# Designing a minibinder against a bacterial PIN domain-containing protein

The target is a PIN domain-containing protein from bacteria.

Target sequence: MANDAARGTLVDSNVLIDLFTEDPTWCAWSFDRLAAAADRGPLLINHVIYAEVSVRFTRYEDLEEALGRDAFLRAELPWTAAFLAGKCFLGYRSRGGTKTSPLPDFFIGAHAAVMKLPLLTRDTARYRTYFPTVELITPES

Starting binder sequence: SEERRIAREAVRIVRETDDPKERRRKIGLLAFRAMVIGPSRIFAINLLRENGMPELADKIEEKLRKTKKGRKILEEA

Computed backbone of the complex, before any changes:
Amino acid sequence: MANDAARGTLVDSNVLIDLFTEDPTWCAWSFDRLAAAADRGPLLINHVIYAEVSVRFTRYEDLEEALGRDAFLRAELPWTAAFLAGKCFLGYRSRGGTKTSPLPDFFIGAHAAVMKLPLLTRDTARYRTYFPTVELITPES
Amino acid sequence: SEERRIAREAVRIVRETDDPKERRRKIGLLAFRAMVIGPSRIFAINLLRENGMPELADKIEEKLRKTKKGRKILEEA
Repeated sequence: MANDAARGTLVDSNVLIDLFTEDPTWCAWSFDRLAAAADRGPLLINHVIYAEVSVRFTRYEDLEEALGRDAFLRAELPWTAAFLAGKCFLGYRSRGGTKTSPLPDFFIGAHAAVMKLPLLTRDTARYRTYFPTVELITPES
Repeated sequence: SEERRIAREAVRIVRETDDPKERRRKIGLLAFRAMVIGPSRIFAINLLRENGMPELADKIEEKLRKTKKGRKILEEA
């Protein structure tokens, strides 16, 4: 087990999007779960998560304001996680997947797997399939 | 302090943001930041309540009451 006092949590884009858009169903859930995760350690995002969230913002400055200066630690995607994402994509294709390039969630799941980080997300199906060792924090957990 | 800085920003948002929907969005994000970076969860709940978002504050408080740690946080306020 990683050090519980400093254990970071990787935050999937859907959780942030629900918070930033004030989703009527999920905003309070995201708020609560993000706060609980912050009590345990840093909240982490990576460039892939940033890119997915950015779709909801017109200006770079608006996204930067929403994220704030201090709320999230911007973690680098390890090269080993990028390699694992490619391998998981091969598994996806072998199961009949139709996308021609690795999906964002393969990079996100691989980051969590390699760094042994819990992953906070609403969408579990692909992560359970390709990253079964990753601890998921979900509405059902 | 971080609380003073956040409280000043809340005053600025309310003064400078005319659209009620945008004002609510900005206050909600400020409360989230307060909860994460330093001030207590109680400070963030009160920020929401005092700045026009009592329904979200109530939902967050309700979720806190469902856990042992959350109930302790509320009792210490």

All structures and binding changes here are computed predictions, not measurements.

1. What does E2D/A31V do to the starting design, our first baseline? The binder's Glu2 has no lasting target contact, while its Ala31 rests against target Phe31. Predicted affinity decreases, and the mutant cannot be placed reliably on the target. Valine may crowd the ring, though the two mutations cannot be judged separately.

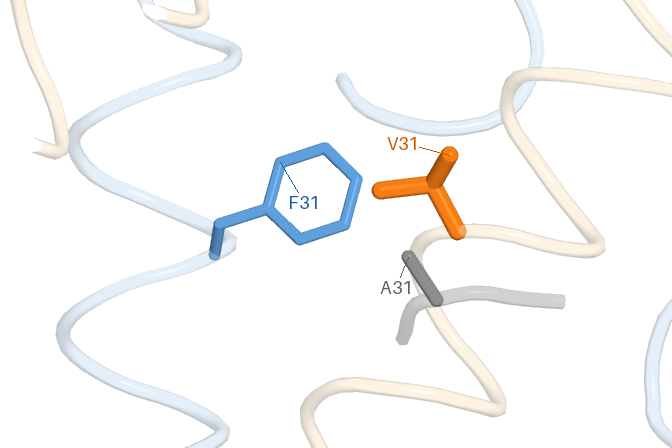
A31V beside target Phe31, with the old side chain in gray, the new one in orange and target residues in blue. The close-ups each come from a single predicted structure, whose polar contacts are dashed; the text counts only contacts that most of the models share.

2. How does R41I fare, given that binder Arg41 forms a salt bridge with target Asp39, touches Ala35 and hydrogen-bonds to its backbone? The mutation is computed to be unfavorable, and the binding mode becomes uncertain. A greasy, branched side chain may suit this polar spot poorly.

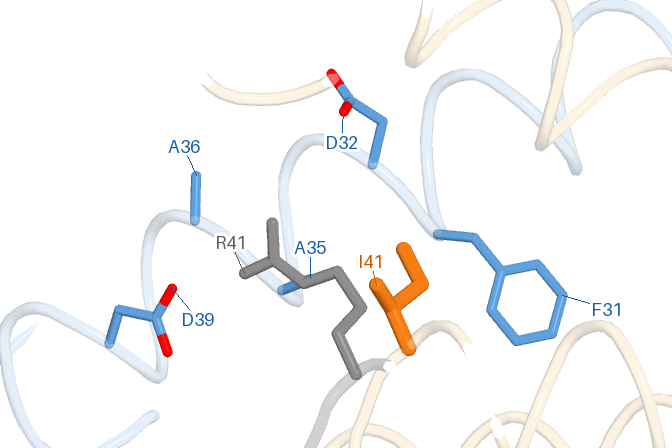
R41I near target Ala35 and Asp39.

3. Binder Phe32 sits among target Leu19, Phe31, Leu34 and Phe72, so what follows from adding a hydroxyl with F32Y? Predicted affinity decreases, with no dependable placement. The hydroxyl probably lacks room or a hydrogen-bond partner in this nonpolar pocket.

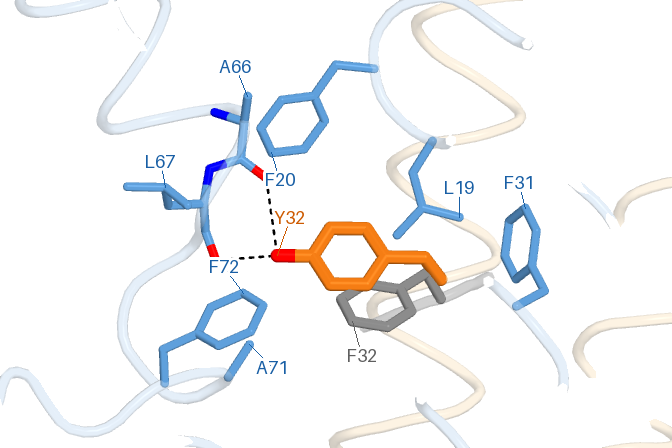
F32Y among target Leu19, Phe31 and Phe72.

4. What about M35T/K69E, where binder Met35 touches target Phe31 and Ala35, and binder Lys69 pairs with target Asp39? Predicted affinity is about the same, and the baseline stays. Thr35 keeps only the Phe31 contact, Glu69 has no stable partner, and binder Leu48 leaves Phe31. The lost contacts appear to contribute little.

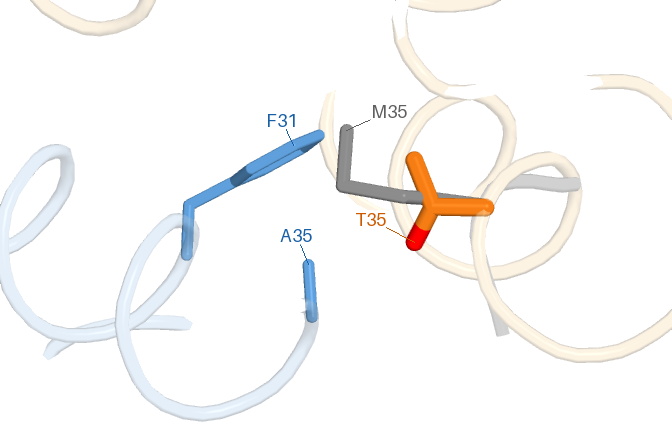
M35T beside target Phe31 and Ala35.

5. Does R5E matter, reversing a charge in the binder's first helix that has no persistent target contact? It is computed to be neutral and is not kept. Glu5 finds no partner either, which probably explains the indifference.

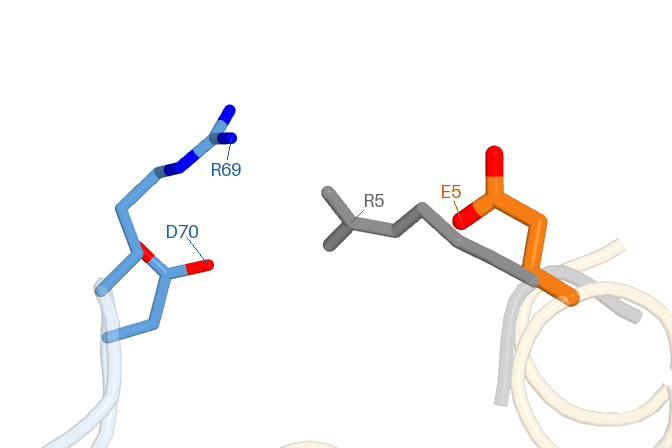
R5E with target Arg69 and Asp70.

6. What happens with F32E/L56G, which changes the binder's pocket residue and the leucine lying against target Ala28? The pair is computed to be unfavorable, and no reliable complex emerges. Burying a charge is costly and glycine can loosen a helix, so either could be responsible.

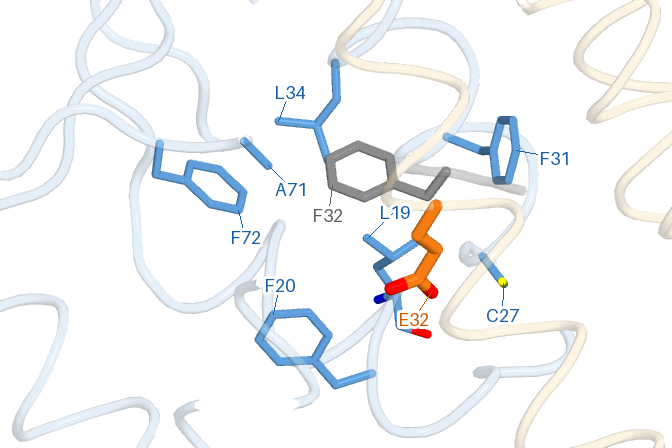
F32E, laid onto the earlier design's pose, among target Leu19, Phe31, Leu34 and Phe72.

7. Binder Leu48 touches target Phe31, and binder Leu56 touches Ala28. How does L48D/L56Q compare? Predicted affinity decreases, and the binder's position is left in doubt. Polar replacements may weaken the nonpolar interface or the binder's own core, with neither mutation singled out.

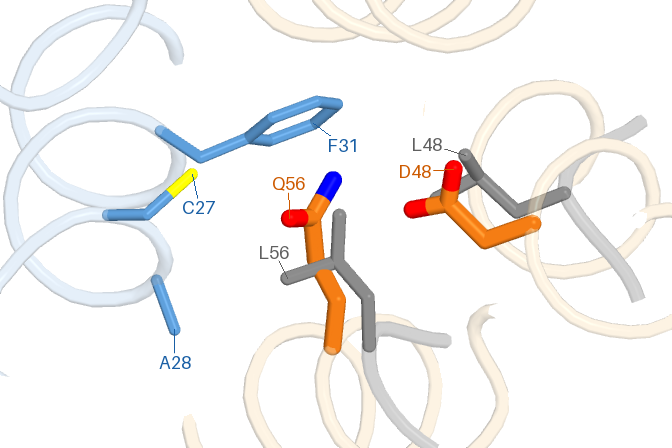
L48D/L56Q, laid onto the earlier design's pose, near target Cys27, Ala28 and Phe31.

8. What does G28V bring to the binder's second helix, where Gly28 only grazes target Phe31? Predicted affinity increases, and this mutant becomes the baseline. Val28 reaches target Leu19 and Glu22, although binder Val36 loses touch with Ala71. Valine probably fills space that glycine left empty.

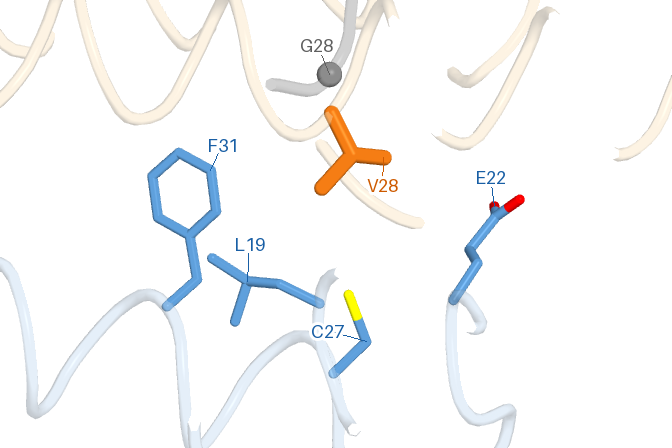
G28V near target Leu19, Glu22, Cys27 and Phe31.

9. How does R41N/I60L turn out, when binder Arg41 engages target Ala35 and Asp39, and binder Ile60 meets Ala28 and Phe31? The pair is computed to be favorable, and both mutations enter the baseline. Leu60 keeps the same partners, while Asn41 has no regular contact. Binder Leu48 also loses target Phe31, and binder Lys63 loses Trp29. These contacts do not explain the gain, but the Arg41 salt bridge appears dispensable here.

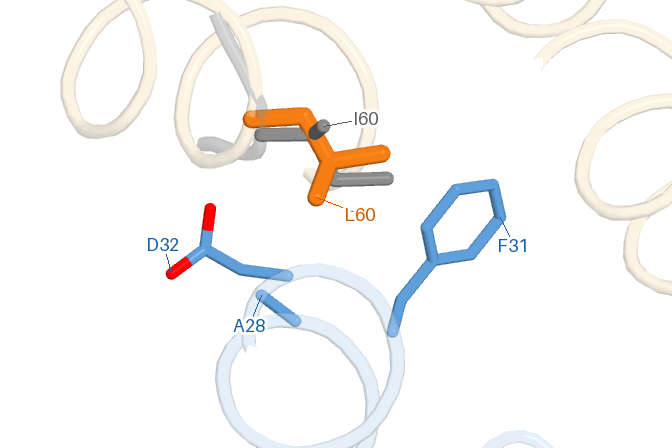
I60L beside target Ala28, Phe31 and Asp32.

10. What is the effect of L29E/F32K, with binder Leu29 lying on target Leu19, Phe20 and Ala66, and Phe32 in its pocket? Predicted affinity decreases sharply, and no convincing arrangement is found. Both mutations put charge against nonpolar surface, a likely cause, though their shares are unknown.

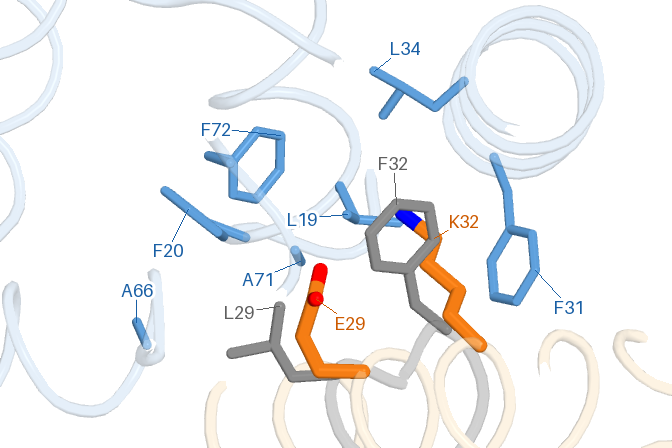
L29E/F32K, laid onto the earlier design's pose, near target Leu19, Phe20, Phe31 and Phe72.

11. How does F32Y behave on the current baseline, where binder Phe32 still meets target Leu19, Phe31, Leu34 and Phe72? It is computed to be strongly unfavorable, leaving the placement uncertain. The mutations kept so far apparently do nothing to accommodate the hydroxyl.

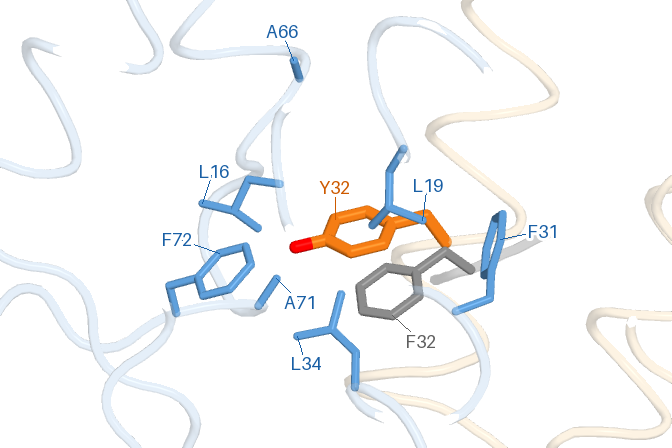
F32Y among target Leu19, Phe31, Leu34 and Phe72.

12. Binder Arg25 lies against target Phe20 and Phe57 and hydrogen-bonds to the Phe20 backbone, while binder Arg33 brushes Gly68 and Asp70. What comes of R25K/R33A? Predicted affinity decreases greatly, without a trustworthy binding mode. Lysine keeps the charge but lacks arginine's flat guanidinium group, which may matter beside aromatic rings. Losing Arg33 could equally contribute.

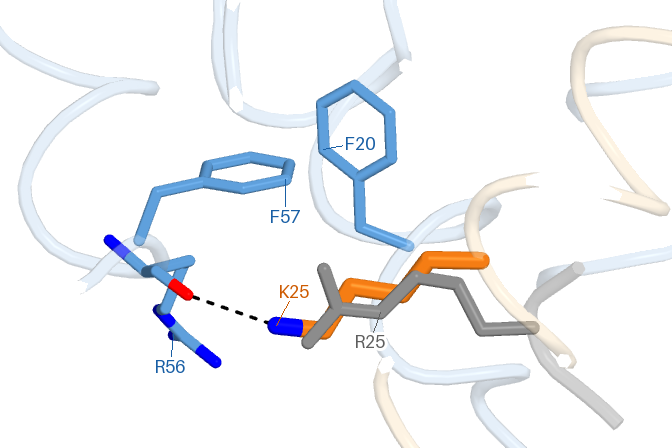
R25K near target Phe20, Arg56 and Phe57.

13. What does the isomer swap I37L do where binder Ile37 touches target Asp70? Predicted affinity increases, so Leu37 joins the baseline. It touches the same residue, leaving the gain unexplained by contacts. Leucine's greater preference for helices is one possible reason.

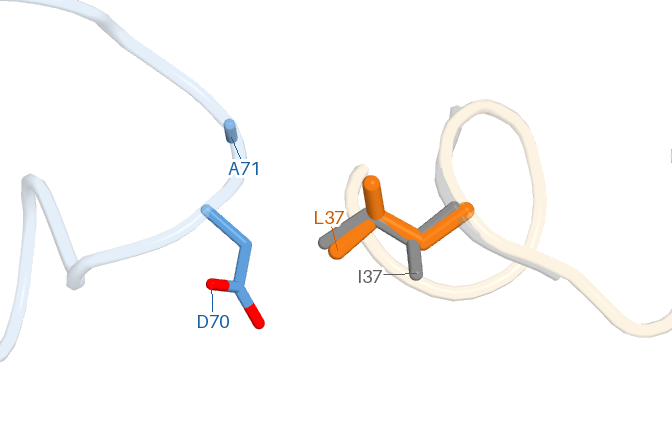
I37L beside target Asp70 and Ala71.

14. Binder Phe32 now reaches target Leu43 as well as Leu19, Phe31, Leu34 and Phe72, so how does F32Y fare here? The mutation is computed to be highly unfavorable, and the complex is again poorly defined. Leu43 is another nonpolar neighbor, presumably no help to a hydroxyl.

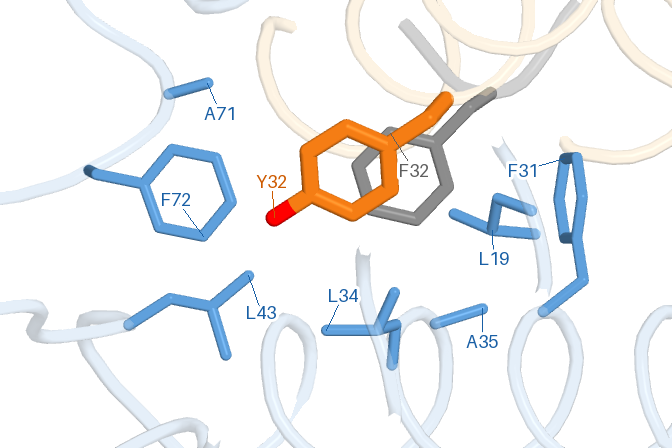
F32Y among target Leu19, Phe31, Leu34, Leu43 and Phe72.

15. What about F32Y/K69R, changing both that pocket residue and the binder lysine paired with target Asp39? Predicted affinity decreases steeply, and the mutant has no reliable placement. Tyrosine alone does as much, so this says little about Arg69.

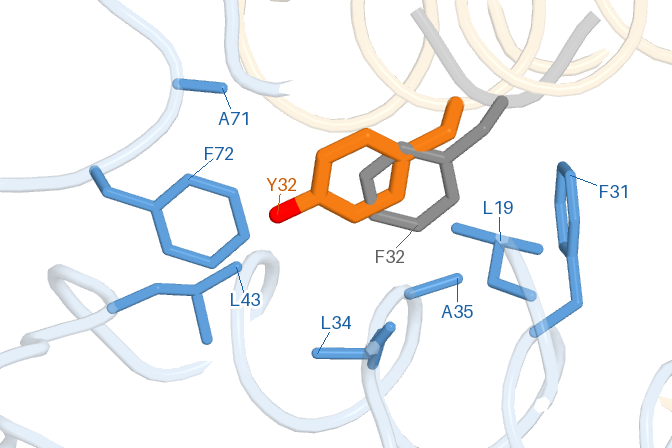
F32Y, from the double mutant, among target Leu19, Phe31, Leu43 and Phe72.

16. What happens when L60I restores the original residue, replacing a binder leucine that touches target Ala28, Phe31 and Asp32? The reversal is computed to be very unfavorable. Ile60 retains only Phe31, and binder Val36 loses target Ala35. Binder Glu22 also moves away from the like-charged target Asp62, without offsetting the loss. Leucine branches farther from the backbone and probably fits better, suggesting that it contributed to the gain in mutant 9.

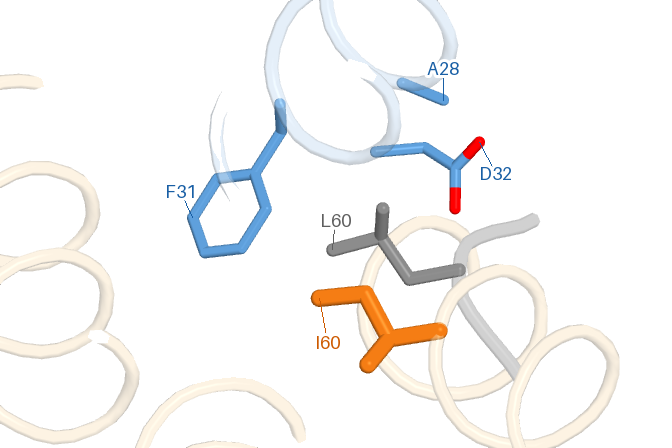
L60I beside target Ala28, Phe31 and Asp32.

17. How does F32K do on its own, replacing the binder ring held by target Leu19, Phe31, Leu34, Leu43 and Phe72? Predicted affinity decreases by a wide margin, and no dependable complex forms. Lysine probably pays twice, losing the ring's fit and burying a charge.

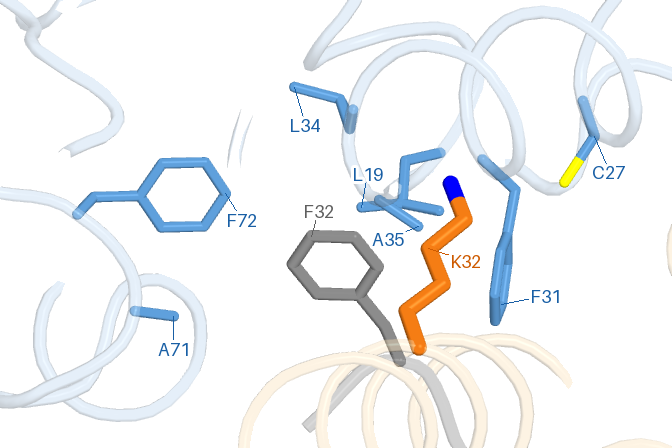
F32K, laid onto the earlier design's pose, among target Leu19, Phe31, Leu34 and Phe72.

18. What does V28I do, adding one carbon to the binder valine that meets target Leu19, Glu22 and Phe31? It is computed to be strongly unfavorable. Ile28 keeps those partners and adds Cys27, but binder Arg24 no longer lies against target Glu22. The site may have room for valine and little more, so an extra contact need not mean a better fit.

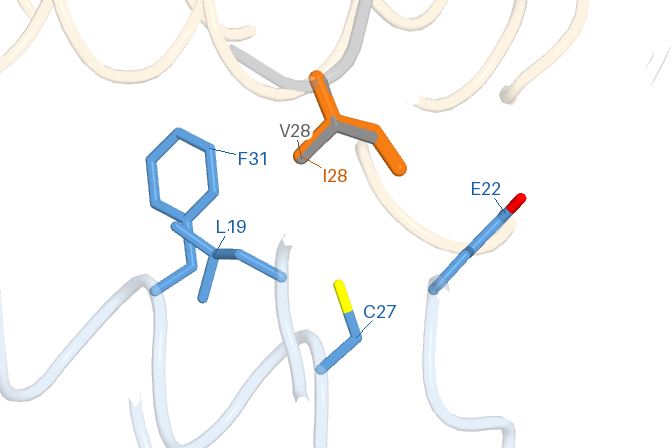
V28I near target Leu19, Glu22, Cys27 and Phe31.

The best design overall is mutant 13, carrying G28V/I37L/R41N/I60L. Its predicted affinity is far higher than that of the starting design, and its interface is modelled with confidence.

Final binder sequence: SEERRIAREAVRIVRETDDPKERRRKIVLLAFRAMVLGPSNIFAINLLRENGMPELADKLEEKLRKTKKGRKILEEA

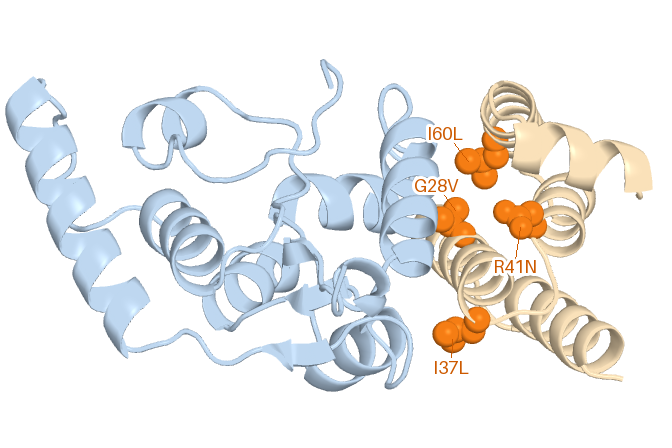
The final complex, with the target in pale blue, the binder in pale orange and side chains that differ from the start as orange spheres.

The predictions favor a binder whose second helix lays closely fitted nonpolar side chains on the target's Leu19, Phe20 and Phe31. Binder position 32 wants phenylalanine, reaching into the pocket completed by target Leu34, Leu43 and Phe72. Position 28 prefers valine to glycine or isoleucine. Leucine is favored over isoleucine both at position 37, beside target Asp70, and at position 60, against target Ala28, Phe31 and Asp32.

Binder Arg25, Leu29, Ala31, Arg33 and Leu56 are prudent to keep, although each was changed only in combination. Positions 5, 35 and 69 appear more forgiving, and position 41 accepts asparagine alongside Leu60. The predictions argue against a hydroxyl or charge at position 32, isoleucine at 41, and extra bulk at 28.